The starting design is a 125-residue nanobody that sits against an RNA-binding S4 domain-containing protein from Alphaproteobacteria, using all three of its CDR loops. Nothing here comes from experiment: the structures and the effects on binding are all computational predictions.

Target sequence: MRLDKWLFYSRFFNTRAKSSEACSSGNILVNKIKKYNSSYNVSINDIITLAKDQKVNIVKILKLPKNRISPKDTKLTYEQIK

Starting nanobody: DVQLVESGGGLVQPGGSLRLSCAASGRSISTDVVGWFRQAPGKAREFVVAIFGSVPLGDAVSLEGRFTISRDNAKNTVYLQINSLRPEDTAVYYCASLEVLYTVDAYKPEEYDYWGQGTLVTVSS

Numbering runs sequentially along each chain, with no antibody scheme applied. The site is a stretch of target strands bordered by loops. At its center, F52 of CDR2 lies against the target's L29, T49, L50 and V56. Also in CDR2, S54 hydrogen bonds to target N27, V55 touches target N27 and A51, and L57 and G58 meet target Q54. CDR1 sets T31 against the target's L29 and K34 and V33 against its V56, while the S30 backbone bonds to target K34. In CDR3, V100 covers target V56 and I58, Y102 reaches target K82, T103 and V104 bond to the target's main chain, and D105 forms a salt bridge with target K55.

Each variant is built on the parent, the best design so far, and compared with it. All mutations are in the nanobody.

The first variant, V104L/Y107T, scores below the parent. V104 makes a main-chain hydrogen bond with target V56, whereas leucine touches that residue without the bond. Y107 only grazes target Q54, and threonine has no lasting contact. The lost bond is a plausible cost, though the two CDR3 mutations cannot be separated.

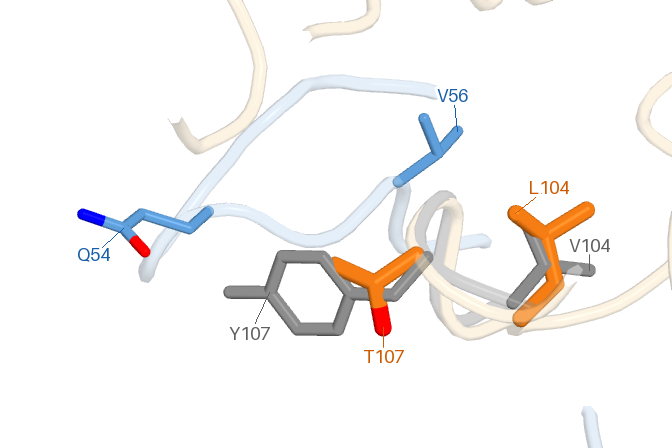
V104L/Y107T beside target Q54 and V56, with old side chains in gray, new ones in orange and target residues in blue. The close-ups each come from a single predicted structure, whose polar contacts are dashed; only those that persist from model to model count as bonds in the text.

G58S comes out level with the parent in the prediction. This CDR2 position bonds to target Q54 through its backbone, and serine does so just as glycine does. The added hydroxyl finds no partner on the target, and glycine stays.

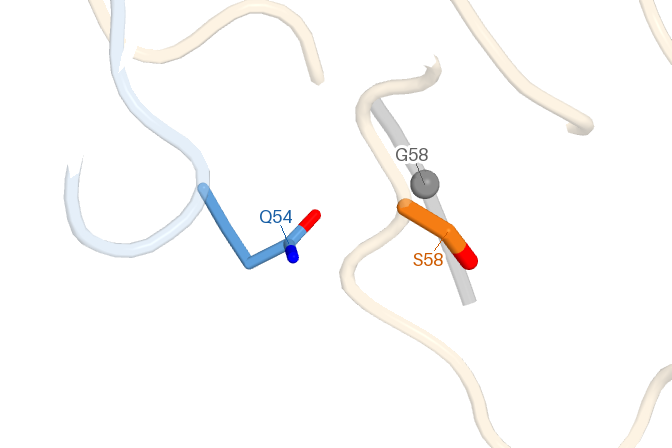
G58S beside target Q54.

L101Y/Y102E, in CDR3, scores about the same as the parent. L101 skims the target's K32, I58 and I81; tyrosine settles against K32, and the nanobody's V100 gains a backbone bond to that lysine. Glutamate at 102 touches target K82 as tyrosine does, but forms no salt bridge despite the opposite charges. The new contacts bring no net benefit, and the pair is not kept.

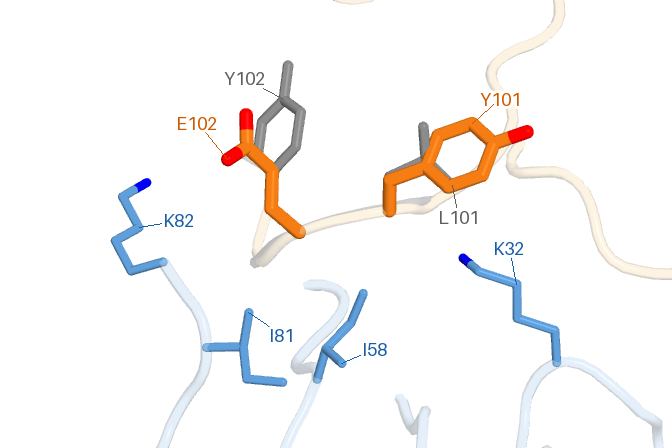
L101Y/Y102E with target K32, I58, I81 and K82.

F52T/Y107L underperforms badly in silico. The complex is no longer modelled reliably, so there are no new contacts to read. Y107 is marginal to the interface, while F52 spans the target's L29, T49, L50 and V56. I suspect the main cost is that a short, polar threonine cannot cover the same surface.

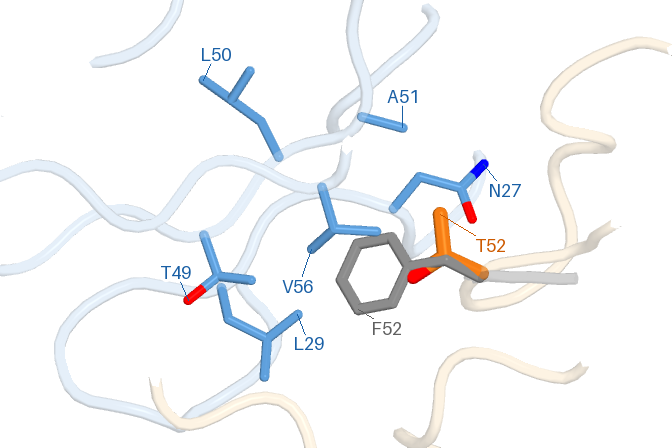
F52T amid target N27, L29, T49, L50, A51 and V56.

F52K/G53L is far inferior by the score, and its placement on the target is uncertain. Lysine puts a flexible, charged side chain where the ring lies on a largely nonpolar patch, which is probably unfavorable. Leucine adds bulk where G53 only brushes target G26 and N27, but this pair cannot tell us what it does alone.

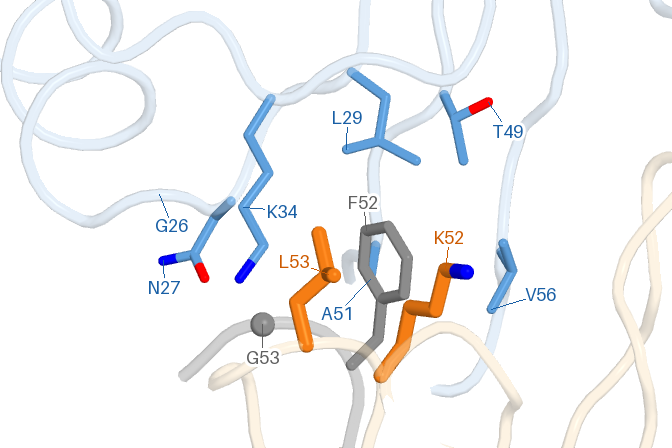
F52K/G53L with target G26, N27, L29, K34, T49, A51 and V56.

T103F scores below the parent. The threonine fits against target N57 and Q80 and hydrogen bonds to the main chain of target I58 and I81. Phenylalanine has no hydroxyl to offer, and its large rigid ring may be hard to accommodate here. That remains an inference, since the variant gives no dependable binding geometry.

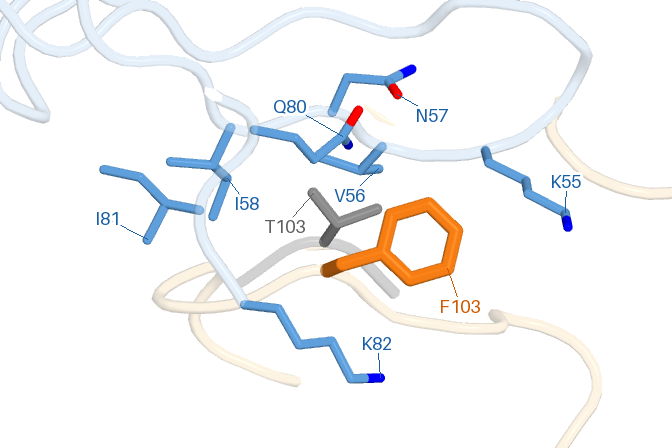
T103F beside target K55 through I58 and Q80 through K82.

With L101T/T103S, the prediction is essentially unchanged. Serine preserves the bonds to the main chain of target I58 and I81 and adds one to target Q80, while giving up the contact with target N57. Threonine at 101 stays as loosely engaged as leucine. Keeping the hydroxyl at 103 seems to keep the arrangement, but the parent is not displaced.

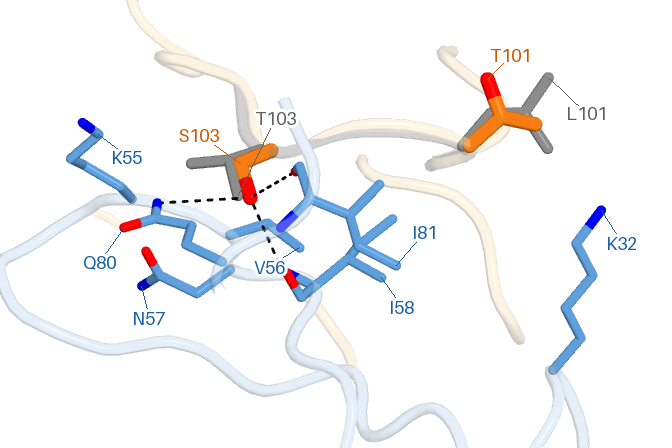
L101T/T103S with target K32, N57, I58, Q80 and I81.

V33T/V104Y comes out behind in the prediction, with no trustworthy model of the complex. Both valines address target V56, V33 from CDR1 by side-chain contact and V104 from CDR3 by a backbone bond. One mutation brings a hydroxyl to a nonpolar contact and the other a much larger side chain, and either could be responsible.

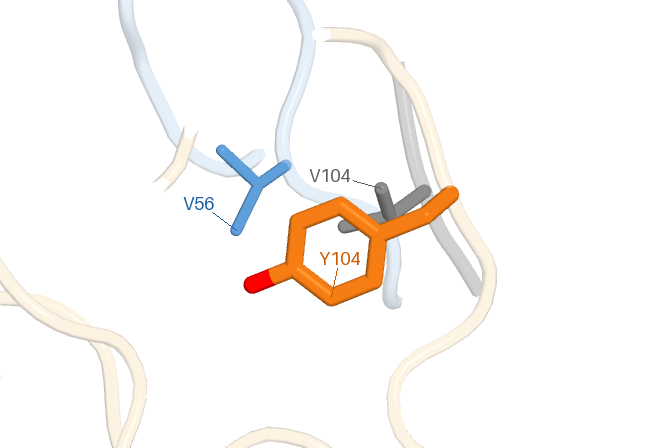
V104Y beside target V56.

V55E/T103L scores far below the parent and leaves the docking unresolved. The nanobody's V55 rests on target N27 and A51, where glutamate would bring a charge with no obvious partner. Leucine at 103 removes the hydroxyl that bonds to the target's main chain. The loss cannot be assigned to either mutation from this variant.

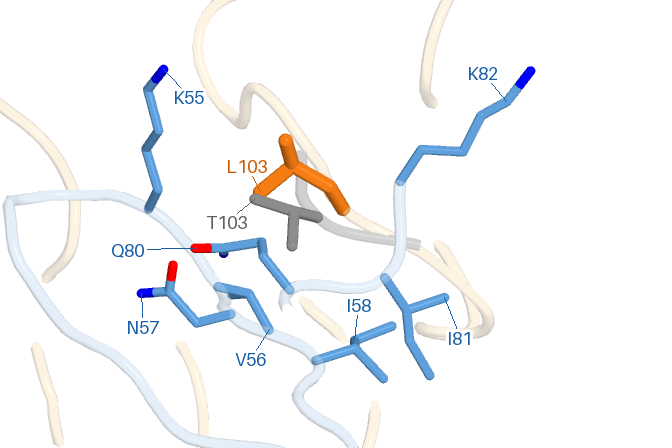
T103L with target K55 through I58 and Q80 through K82.

V100P outperforms the parent in silico by a wide margin. Valine touches both V56 and I58 of the target; proline keeps only V56, while the nanobody's V104 now also presses against that residue. So modest a change in contacts hardly explains the gain. Proline restricts the backbone, and it may hold CDR3 in a shape that suits the target strand. V100P is carried forward.

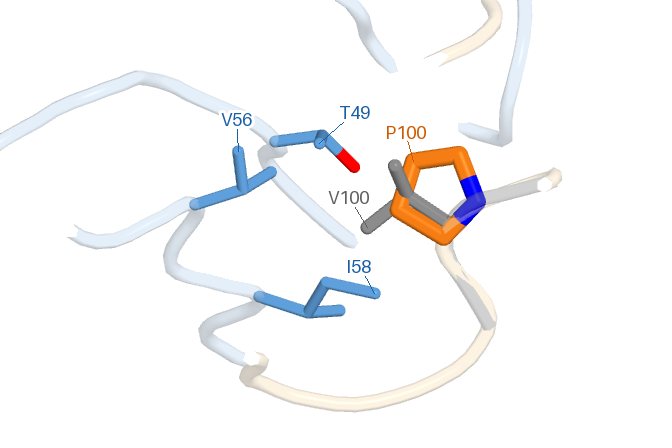
V100P with target T49, V56 and I58.

G58L/D105E is superior to this new parent by the score. Leucine at 58 retains the backbone bond to target Q54. D105 both touches target K55 and forms a salt bridge with it, whereas the longer glutamate keeps the contact without the bridge. These contacts do not account for the improvement, and neither mutation can claim it alone. Both join the parent.

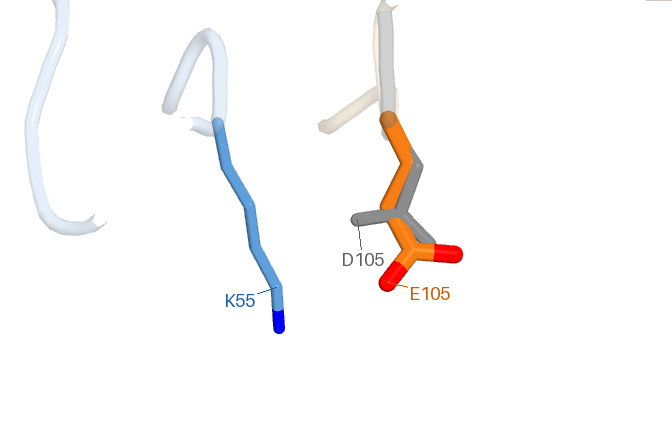
D105E beside target K55.

L57V comes out far behind in the prediction. Valine still touches target Q54, but the neighboring L58 loses its backbone bond to that glutamine. New contacts, from F52 to target A51 and from T103 to target K55, do not compensate. A shorter side chain branched close to the backbone may shift this part of CDR2 out of position.

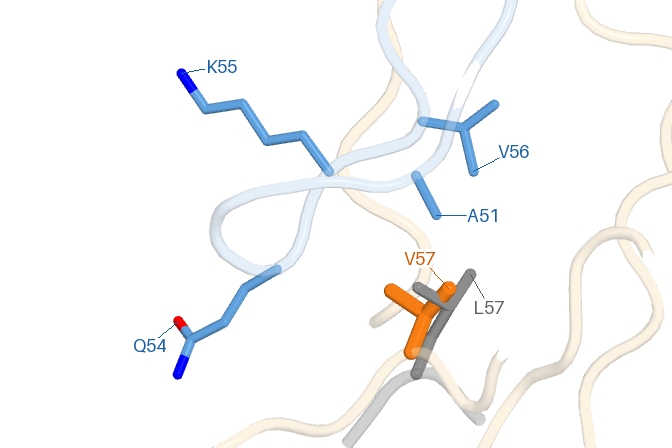
L57V with target A51, Q54, K55 and V56.

S30P/L57G also scores far below the parent, and the model cannot place the nanobody with any certainty. Proline constrains CDR1 where the S30 backbone bonds to target K34, and glycine removes the side chain that meets target Q54. The result agrees with a need for bulk at 57, although the proline may contribute.

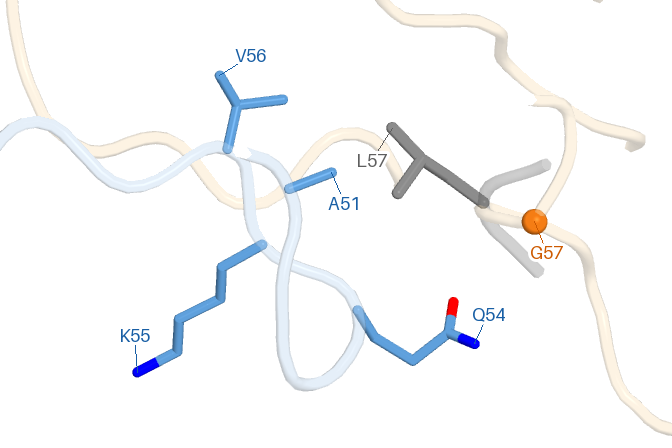
L57G with target A51, Q54, K55 and V56.

L57F/L58M is on a par with the parent by the score. Phenylalanine reaches beyond target Q54 to the target's A51, K55 and V56, and T103 picks up target K55. Methionine at 58, however, loses the backbone bond and only grazes target Q54. Gains and losses may cancel. Position 57 appears to accept a larger hydrophobic residue more readily than a smaller one, and both leucines remain.

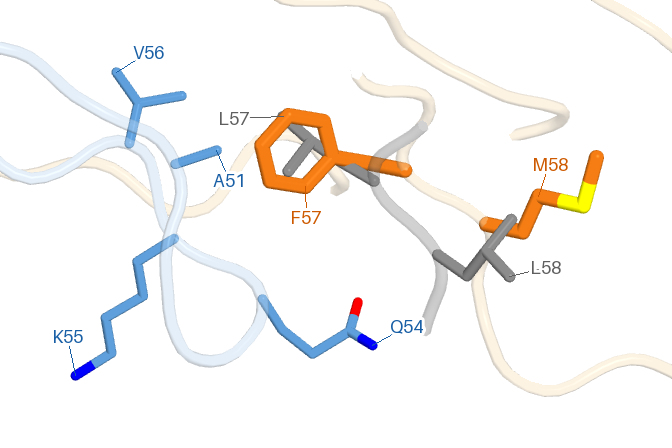
L57F/L58M with target A51, Q54, K55 and V56.

P56R/P100V underperforms the parent in silico. At the nanobody's position 56, in CDR2, arginine is as distant a neighbor of target Q54 as proline is. Valine at 100 recovers its contact with target I58, yet the design is worse off. This fits the earlier benefit of P100, though removing the CDR2 proline could carry its own cost.

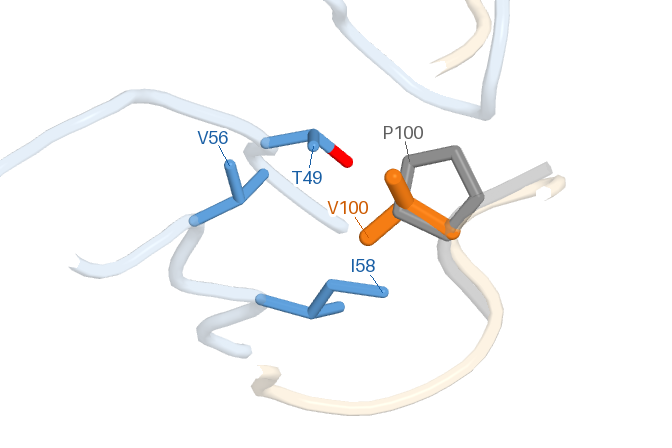
P100V with target T49, V56 and I58.

F52Y/E105K is markedly inferior by the score. Tyrosine keeps the target's T49, L50 and V56 but loses L29, and the bond from S30 to target K34 disappears. Lysine at 105 still touches target K55, now setting like charges together. A hydroxyl on the nonpolar patch and electrostatic repulsion are both credible causes.

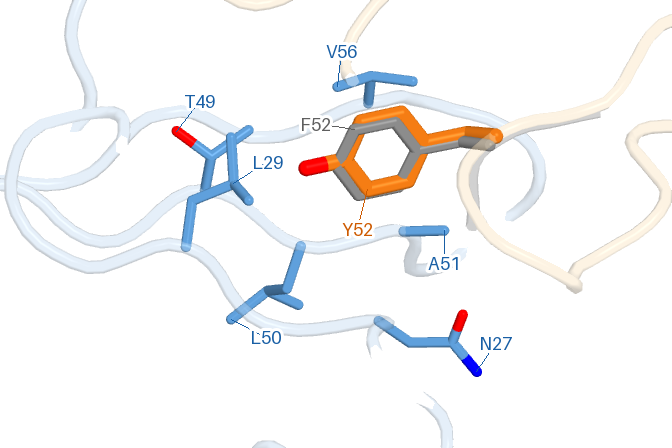
F52Y amid target N27, L29, T49, L50, A51 and V56.

S54R neither gains nor loses appreciably in the prediction. Serine bonds to target N27 through both backbone and side chain, and arginine keeps only the backbone bond. The hydroxyl therefore looks dispensable, but arginine offers no advantage and is not adopted.

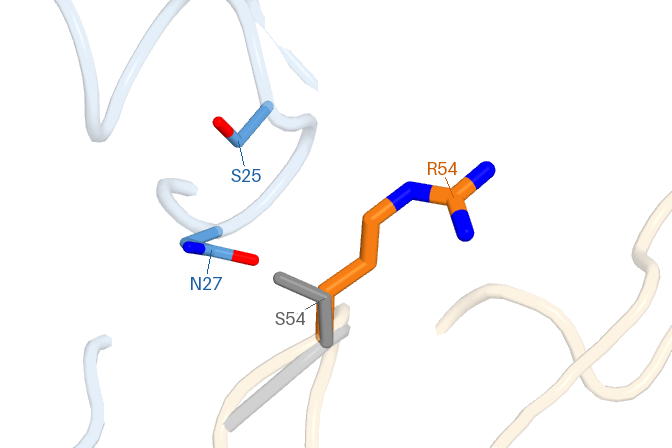
S54R beside target S25 and N27.

G53L/T103L scores above the parent. Where glycine hardly reaches the target, L53 lies across its N27, I28, L29 and K34. L103 gives up the hydroxyl bonds and the contact with target Q80, but keeps the main-chain bond with target I81 and touches target K55, N57 and K82. Elsewhere, the S30 bond to target K34 and the S54 side-chain bond to target N27 are lost. Broader nonpolar contact seems to outweigh those bonds, and both leucines are carried forward.

Each of them appears earlier in a pair that scores very poorly, which casts suspicion on their partners there, F52K and V55E. The parent has also changed since then, so that inference is tentative.

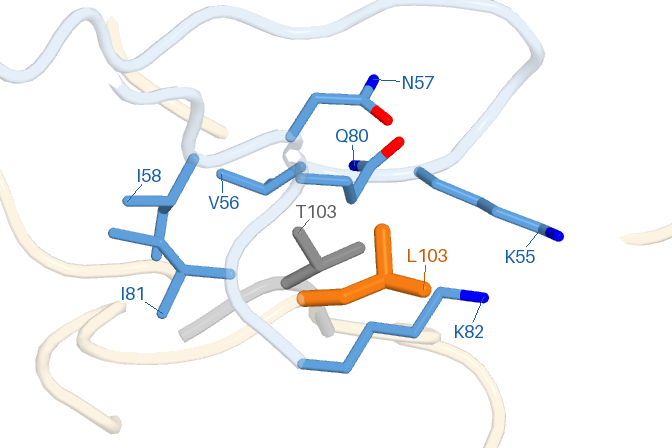
T103L beside target K55 through I58 and Q80 through K82.

F52L comes out far behind the parent in the prediction. Leucine holds target L50 and V56 and adds A51, but loses L29 and T49. CDR3 shifts too: P100 moves from target V56 to T49, L101 gains target K32, and L103 loses target K55 and N57. This single mutation suggests that hydrophobicity is not enough at 52, and that the broad, flat ring helps seat both loops.

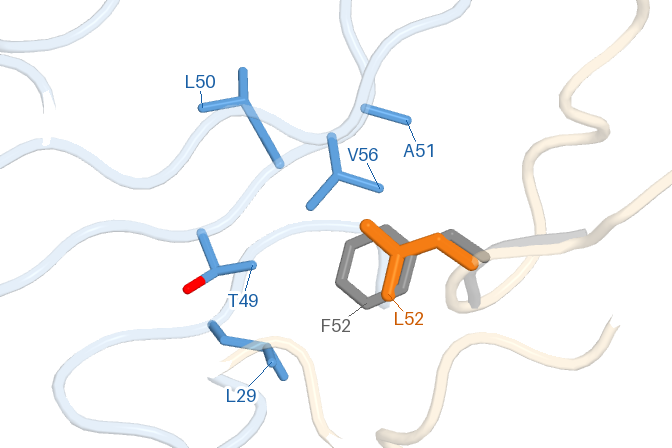
F52L with target L29, T49, L50, A51 and V56.

The best design overall carries G53L/G58L/V100P/T103L/D105E. It scores far above the starting nanobody, and its interface is predicted with confidence.

Final nanobody: DVQLVESGGGLVQPGGSLRLSCAASGRSISTDVVGWFRQAPGKAREFVVAIFLSVPLLDAVSLEGRFTISRDNAKNTVYLQINSLRPEDTAVYYCASLEPLYLVEAYKPEEYDYWGQGTLVTVSS

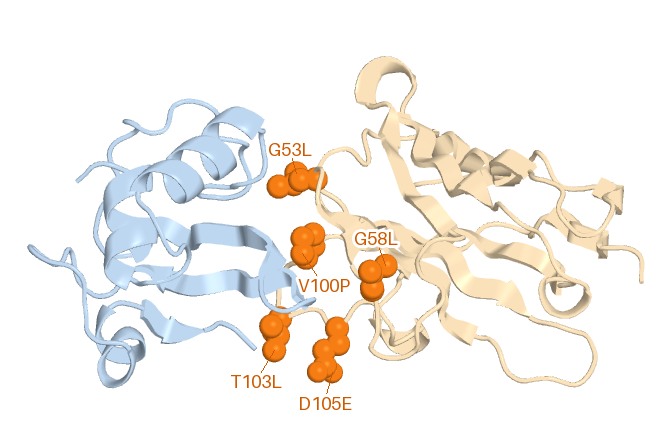
The whole final complex, with the target in pale blue, the nanobody in pale orange and the side chains that differ from the start as orange spheres.

The predictions favor a binder that covers the target's patch of L29, T49, L50 and V56 with phenylalanine at 52, surrounded by nonpolar residues. Every variant that replaces this phenylalanine scores much lower, although only the leucine substitution is tested alone. Around it, the favored design has valines at 33 and 55, leucine at 53 against the target's N27 to L29 loop, and a substantial hydrophobic residue at 57 beside target Q54.

In CDR3, proline at 100 is the one improvement traced to a single mutation. The models also favor a compact valine at 104 and retain main-chain bonds from 103 and 104 to target I81 and V56, along with backbone bonds from CDR2 positions 54 and 58 to target N27 and Q54. Position 103 accepts threonine or serine, or leucine in the company of L53. Glutamate at 105, introduced together with L58, sits beside target K55 without needing a salt bridge. The side chains at 54, 101 and 102 look more forgiving.

The predictions argue against replacing F52, shortening L57 or putting phenylalanine at 103. With less certainty, since the evidence comes from paired mutations, they also disfavor enlarging the nanobody's V104, putting a charge at its position 55, or facing target K55 with another lysine.